Designing a minibinder against a bacterial peroxiredoxin

A tyrosine sits on a loop between two strands of our target, a bacterial thioredoxin-dependent peroxiredoxin, and a 63-residue minibinder gathers side chains around it. Nearby lie a leucine, prolines, lysines and an arginine.

The target: MPSTYSVFMPAQPSPAQPSPSQPRVLKIPSKAPAFTLLDQQGDKVKLSGFLGRKVLIFFYPKASTPGCTTQACGLRDIASEIGDTVIIGISPDLPAKLQRFDEQQSLGFTLLSDPEHLVAEKYGVWAEKKLYGKVYMGVVRSAFLIGETGKLEQVWYKISPKDTPTKLLKALSASATD

The starting binder: DLERRIFEMFKKNPEDFSEEEKEEAYELFKEYIKEQGVNLSEEEEEDLYDMDLDDLFDIVFGQ

Every structure and binding outcome here is computed, not measured. Each mutant is compared with the parent, the best design so far. Mutated residues always belong to the binder, and the residues they touch belong to the target.

Problem: Say we engineer I33->T + L40->F + E43->D + D50->Y into the binder. I33 rests on Y132, L40 on L131, and E43 pairs with K158. D50 meets P61, R141 and the C68 backbone. Gain, loss, or no real change?

Solution: A large predicted loss, with no reliable pose. Tyrosine may crowd the space around R141, though any of the mutations could contribute.

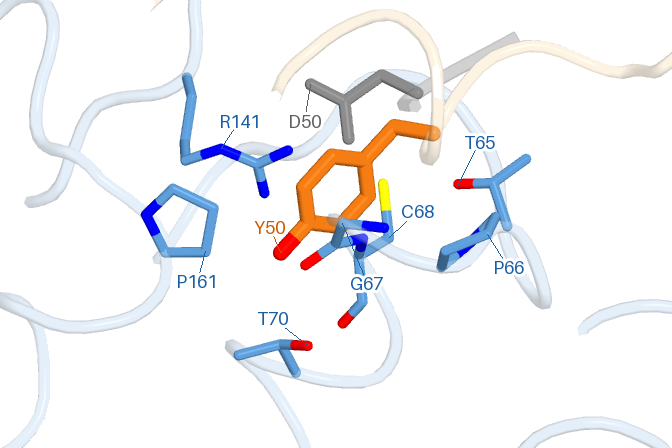
D50->Y overlaid on the parent's pose near target C68 and R141, with the old side chain gray, the new orange and the target blue. Here and below, any dashes link polar atoms that lie close in one sampled model; the text follows the consensus of the predictions, so the two can differ.

Problem: What does Y26->H + D47->E + L48->N + Y49->F do to the interaction? Both tyrosines lean on P66, D47 pairs with K129, and L48 grazes L131.

Solution: It loosens greatly in the model, leaving the placement uncertain. More polar residues at 26 and 48 may weaken hydrophobic packing.

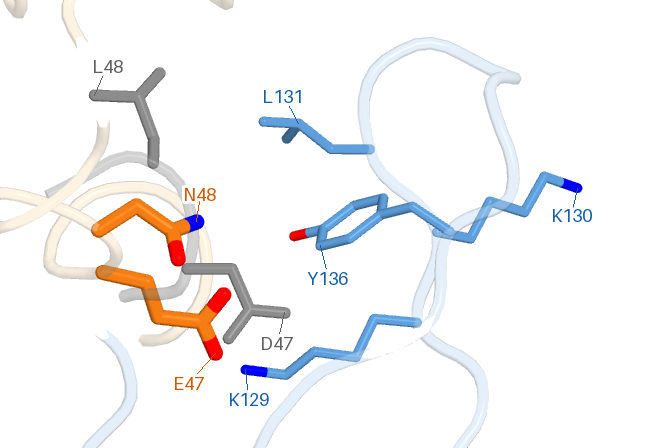
D47->E + L48->N overlaid on the parent's pose near target K129 and L131.

Problem: Could Y26->H + I33->L give a tighter hold? These helix 2 residues touch P66 and Y132, respectively.

Solution: No, a looser hold is predicted. Both contacts survive and binder K22 reaches the S64 backbone, but binder Q36 and L40 lose their packing on Y132 and L131, perhaps the greater cost.

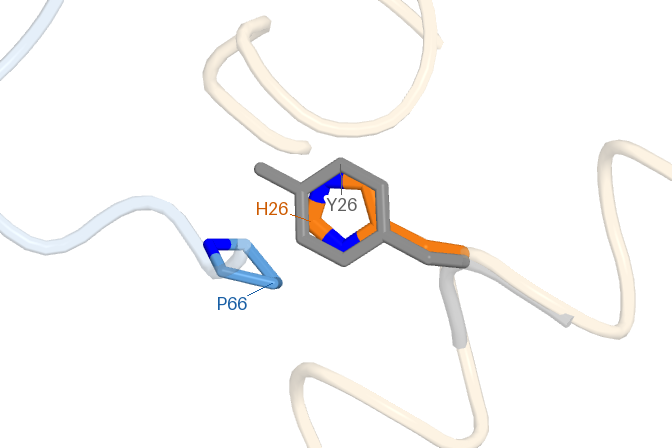
Y26->H beside target P66, with the parent overlaid on the mutant's pose.

Problem: Say we introduce D47->P + Y49->H + D50->S + V60->L, where the main partners are K129, P66, R141 and Y132, respectively. Gain, loss, or neither?

Solution: A large computed loss, without a dependable structure. Proline may disrupt helix 3, but its effect is not isolated.

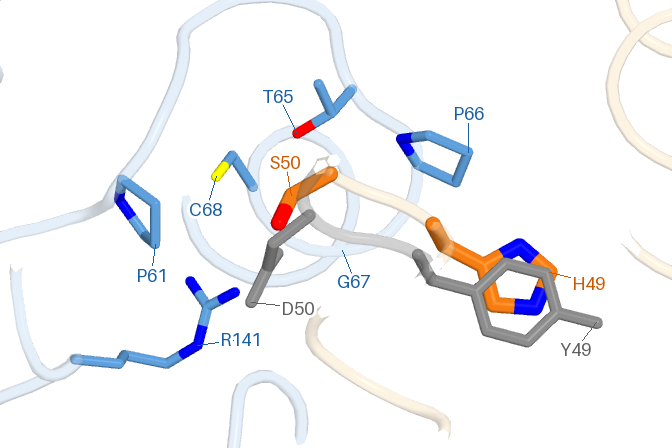
D50->S + Y49->H overlaid on the parent's pose near target P66 and R141.

Problem: What does Y32->L + L56->E do? Y32 only brushes Y132, as L56 in helix 4 does L131.

Solution: It loosens the predicted interaction. Neither replacement keeps a steady contact, and binder Q36 trades packing on Y132 for a hydrogen bond. A charge may sit poorly near greasy L131.

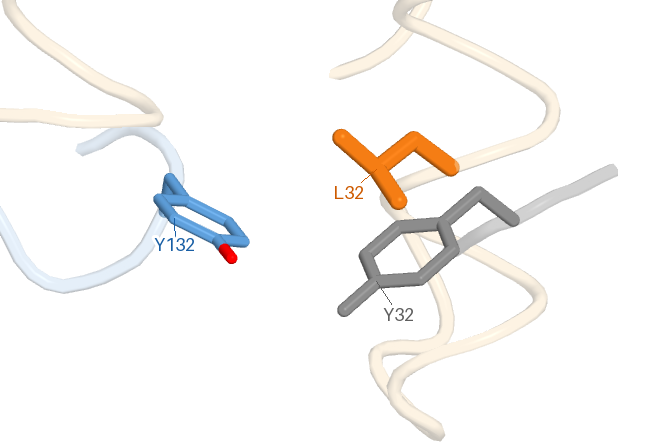
Y32->L beside target Y132.

Problem: Could Y32->F + I33->F + D50->E + D55->H tighten the hold? The first two border Y132, while D50 and D55 form salt bridges with R141 and K62.

Solution: No, the modelled hold is much looser. E50 bridges K129 and R141, F33 stays on Y132, and H55 moves to Y136. Lost salt bridges to K62 and K97, with less packing on L131, may outweigh this.

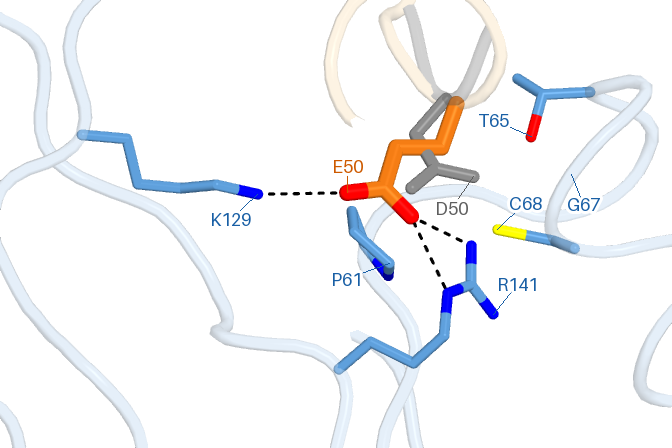
D50->E near target P61, K129 and R141.

Problem: Say we make V38->A + E44->D + D52->T + G62->N. V38 touches Y132, D52 pairs with K62 and K97, and E44 and G62 skim the target's strands. Gain, loss, or no real change?

Solution: No real change is predicted, and the parent stays. A38 still reaches Y132 and D44 meets L131. T52 touches K62 without salt bridges, suggesting those are dispensable.

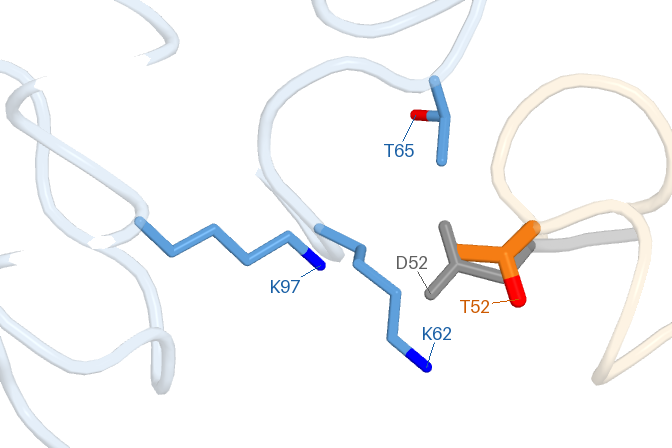
D52->T near target K62 and K97.

Problem: What does E46->D + D47->N do in helix 3? E46 grazes S160 and P161, and D47 forms a salt bridge with K129.

Solution: It tightens the predicted interaction, and this mutant becomes the parent. N47 lies against K129 and hydrogen bonds to the K130 backbone, while binder L48 settles onto L131. Asparagine can donate a hydrogen bond where aspartate cannot, a plausible benefit, though D46 may help even without a steady contact.

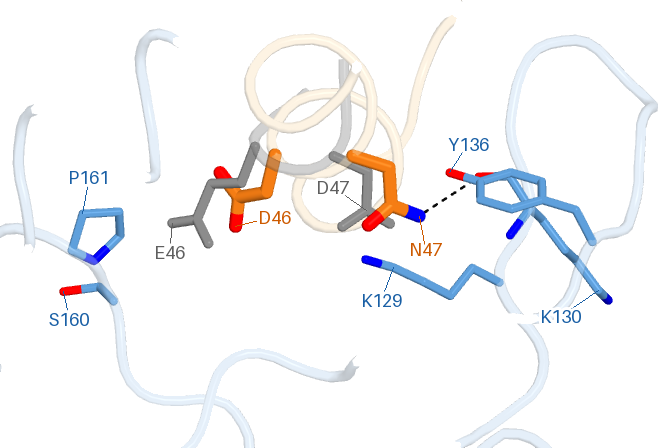
D47->N + E46->D near target K129, K130 and P161.

Problem: Could D52->G + I59->L give a tighter hold? D52 pairs with K62 and K97 from a loop, and I59 in helix 4 covers L131, Y132 and K134.

Solution: No, the computed hold stays similar and the parent remains. L59 adds Y136 and binder E15 picks up K97, possibly offsetting the bridges that glycine gives up.

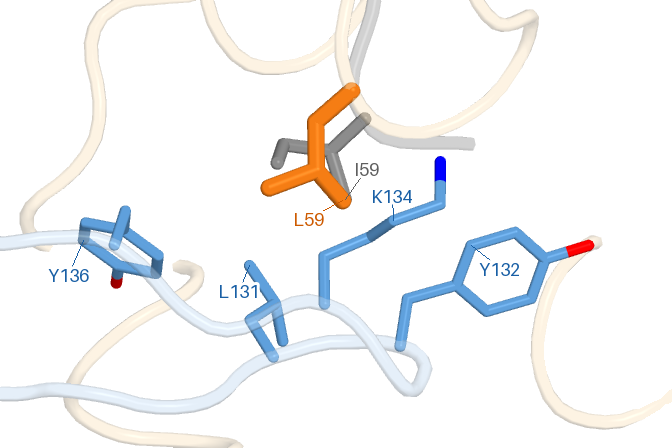
I59->L among target L131, Y132, K134 and Y136.

Problem: Say we engineer E44->N + D50->N + D52->S + L56->R. E44 and L56 brush L131, while D50 pairs with R141 and D52 with K62 and K97. Gain, loss, or neither?

Solution: A large predicted loss, with no trustworthy pose. Removing three acids and adding arginine probably suits this positively charged surface badly.

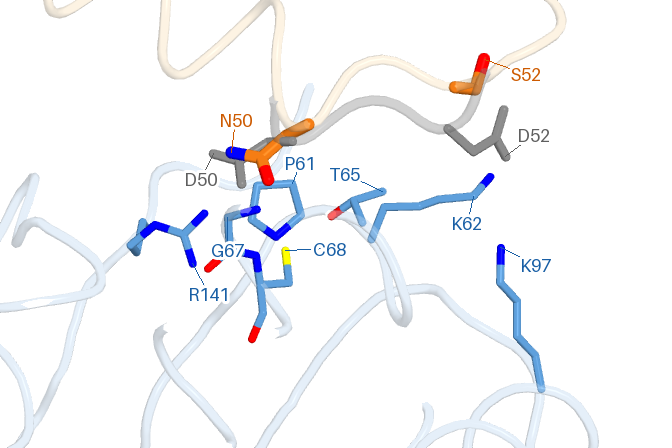
D50->N + D52->S overlaid on the parent's pose near target K62, K97 and R141.

Problem: What does Y26->W + L40->F + L48->I + D52->F do? Y26 rests on P66, both leucines on L131, and D52 on K62.

Solution: It greatly loosens the modelled interaction. W26 and I48 keep their partners and F52 spreads over K62, S64 and T65, but F40 leaves L131. Binder V38 and I59 also lose packing, so the added bulk may unseat the hydrophobic cluster.

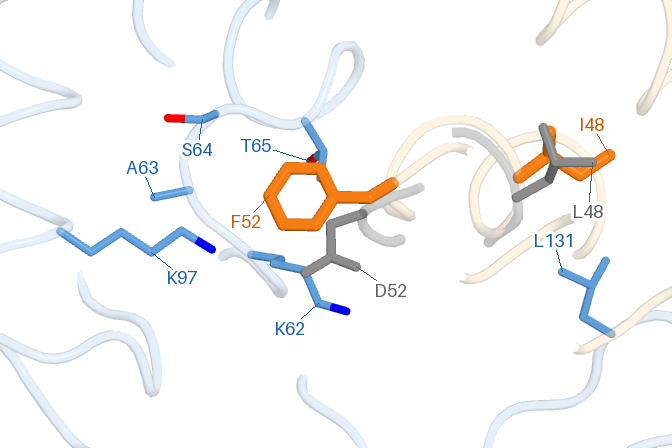
D52->F + L48->I near target K62, T65 and L131.

Problem: Could Y32->W + L40->F + E43->D + G62->Q tighten the hold? Y32 grazes Y132, L40 rests on L131, E43 pairs with K158, and G62 skims K134.

Solution: No, a looser hold is expected. W32 gains packing on Y132 and D43 keeps its bridge, but F40 again misses L131, hinting that a ring fits this loop position poorly.

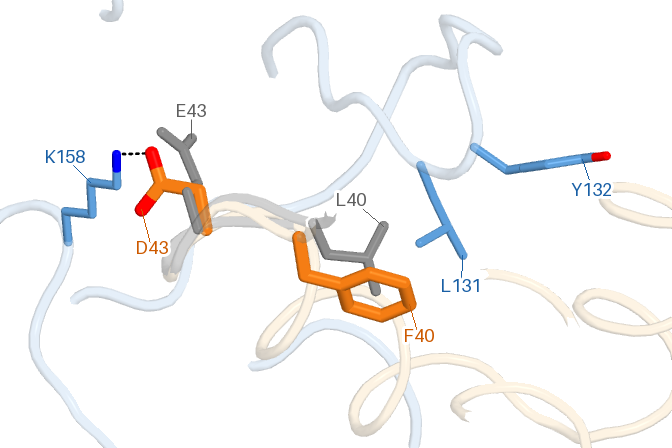
E43->D + L40->F near target L131 and K158.

Problem: Say we introduce K30->D + D50->S + D52->G + I59->L. K30 has no steady partner, D50 meets P61 and R141, D52 pairs with K62 and K97, and I59 covers L131, Y132 and K134. Gain, loss, or no real change?

Solution: A predicted gain, and all four carry forward. S50 hydrogen bonds to R141, binder D46 now bridges R141 and touches P161, and L59 adds Y136. Since D52->G + I59->L alone changed little, the gain likely involves D30, S50 or both. D30 may improve charge matching, while serine may free R141 for D46.

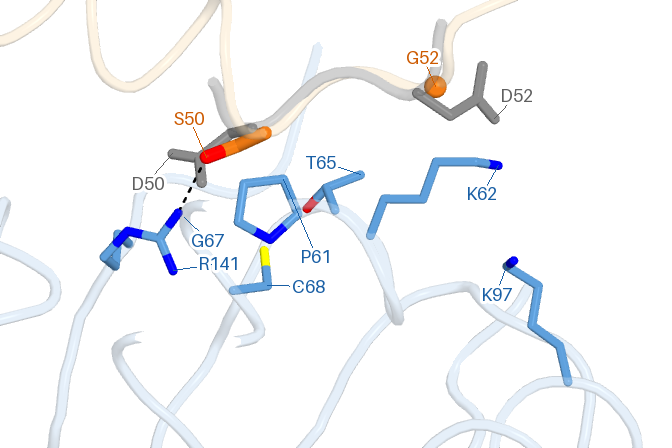
D50->S + D52->G near target P61, K62 and R141.

Problem: What does D46->Y + L56->Q + L59->F + V60->M do? D46 meets R141 and P161, and the others line helix 4, facing the L131 and Y132 patch.

Solution: The predicted interaction loosens sharply, and no convincing pose emerges. Losing the R141 bridge and crowding the patch are both plausible causes.

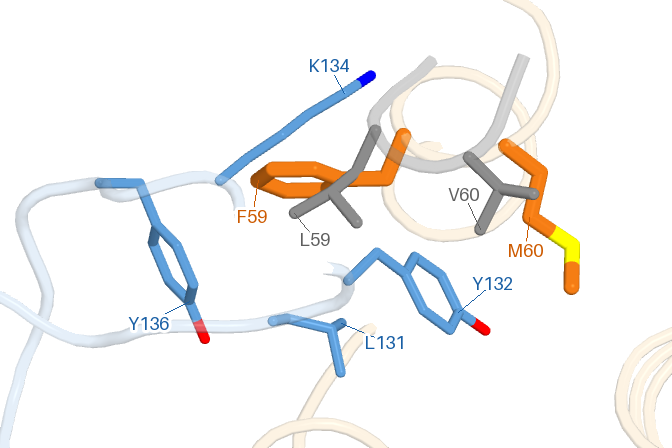
L59->F + V60->M overlaid on the parent's pose near target L131 and Y132.

Problem: Could Q36->V + L59->M give a tighter hold? Both residues touch Y132, and L59 also spans L131, K134 and Y136.

Solution: No, the computed hold is far looser, in a different pose. V36 loses contact, and M59 drops Y136 while making a backbone hydrogen bond with V7. The original pair may help orient the binder.

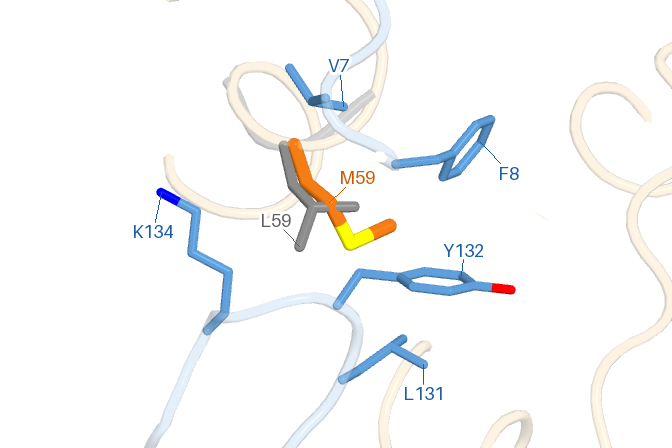
L59->M near target V7, L131 and Y132, with the parent overlaid on the mutant's pose.

Problem: Say we make Y32->W + S50->V. Y32 brushes Y132, and S50 touches P61 and hydrogen bonds to R141. Gain, loss, or neither?

Solution: A large predicted loss. W32 rests on Y132 and V50 on P61, G67 and C68, but the pose shifts. Valine's side chain cannot hydrogen bond to R141, which may matter more than the added packing.

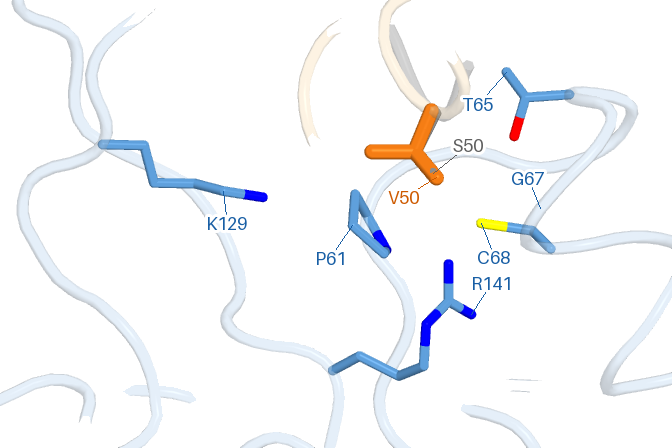
S50->V near target P61, C68 and R141.

Problem: What does Y32->L + N47->A + L48->V + Q63->L do? Y32 grazes Y132, N47 hydrogen bonds to K129 and the K130 backbone, L48 touches L131, and Q63 has no regular partner.

Solution: It loosens the modelled interaction. V48 keeps L131, but A47 loses the hydrogen bonds, and binder V38, L40 and L59 shed packing. Both effects probably contribute.

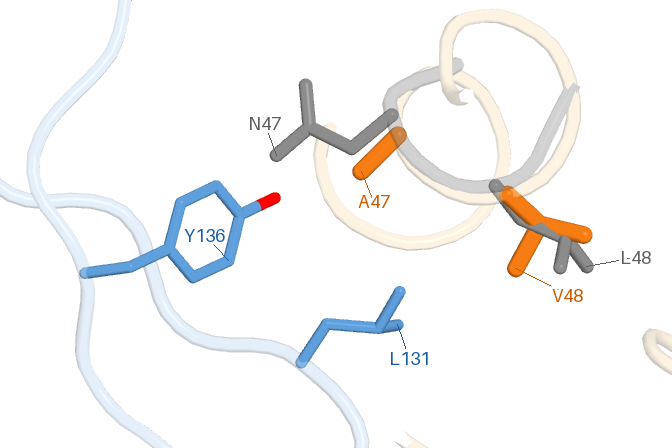
N47->A + L48->V near target L131 and Y136, with the parent overlaid on the mutant's pose.

The best design carries K30->D + E46->D + D47->N + D50->S + D52->G + I59->L and is predicted to bind far better than the start.

Its sequence: DLERRIFEMFKKNPEDFSEEEKEEAYELFDEYIKEQGVNLSEEEEDNLYSMGLDDLFDLVFGQ

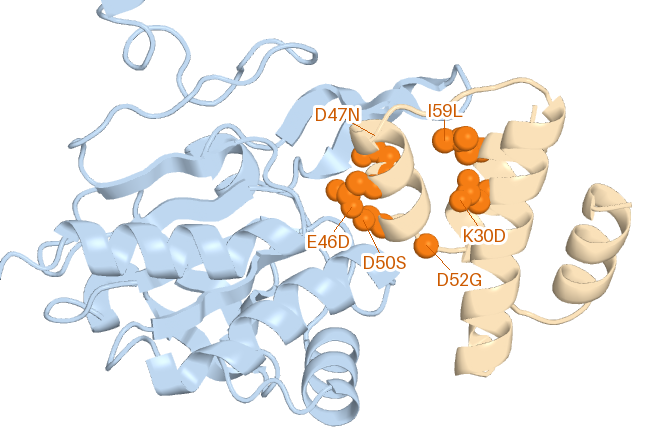
The final complex, with the target pale blue, the binder pale orange and the mutated side chains as orange spheres.

So what does this target want? Around its L131, Y132 and Y136, the predictions favor medium-sized, mostly hydrophobic side chains: binder I33, Q36, V38, L40, L48, M51, L59 and V60. Binder tyrosines Y26 and Y49 cover target P66.

Along helix 3, they favor acids at 43 and 46 for target K158 and R141, an amide at 47 for K129 and the K130 backbone, and a small polar residue at 50. The salt bridges from binder position 52 look optional. Since the mutations come in groups, the warnings are tentative, but the predictions disfavor phenylalanine at 40, bulky or nonpolar residues at 50, polar residues at 56 and proline within helix 3.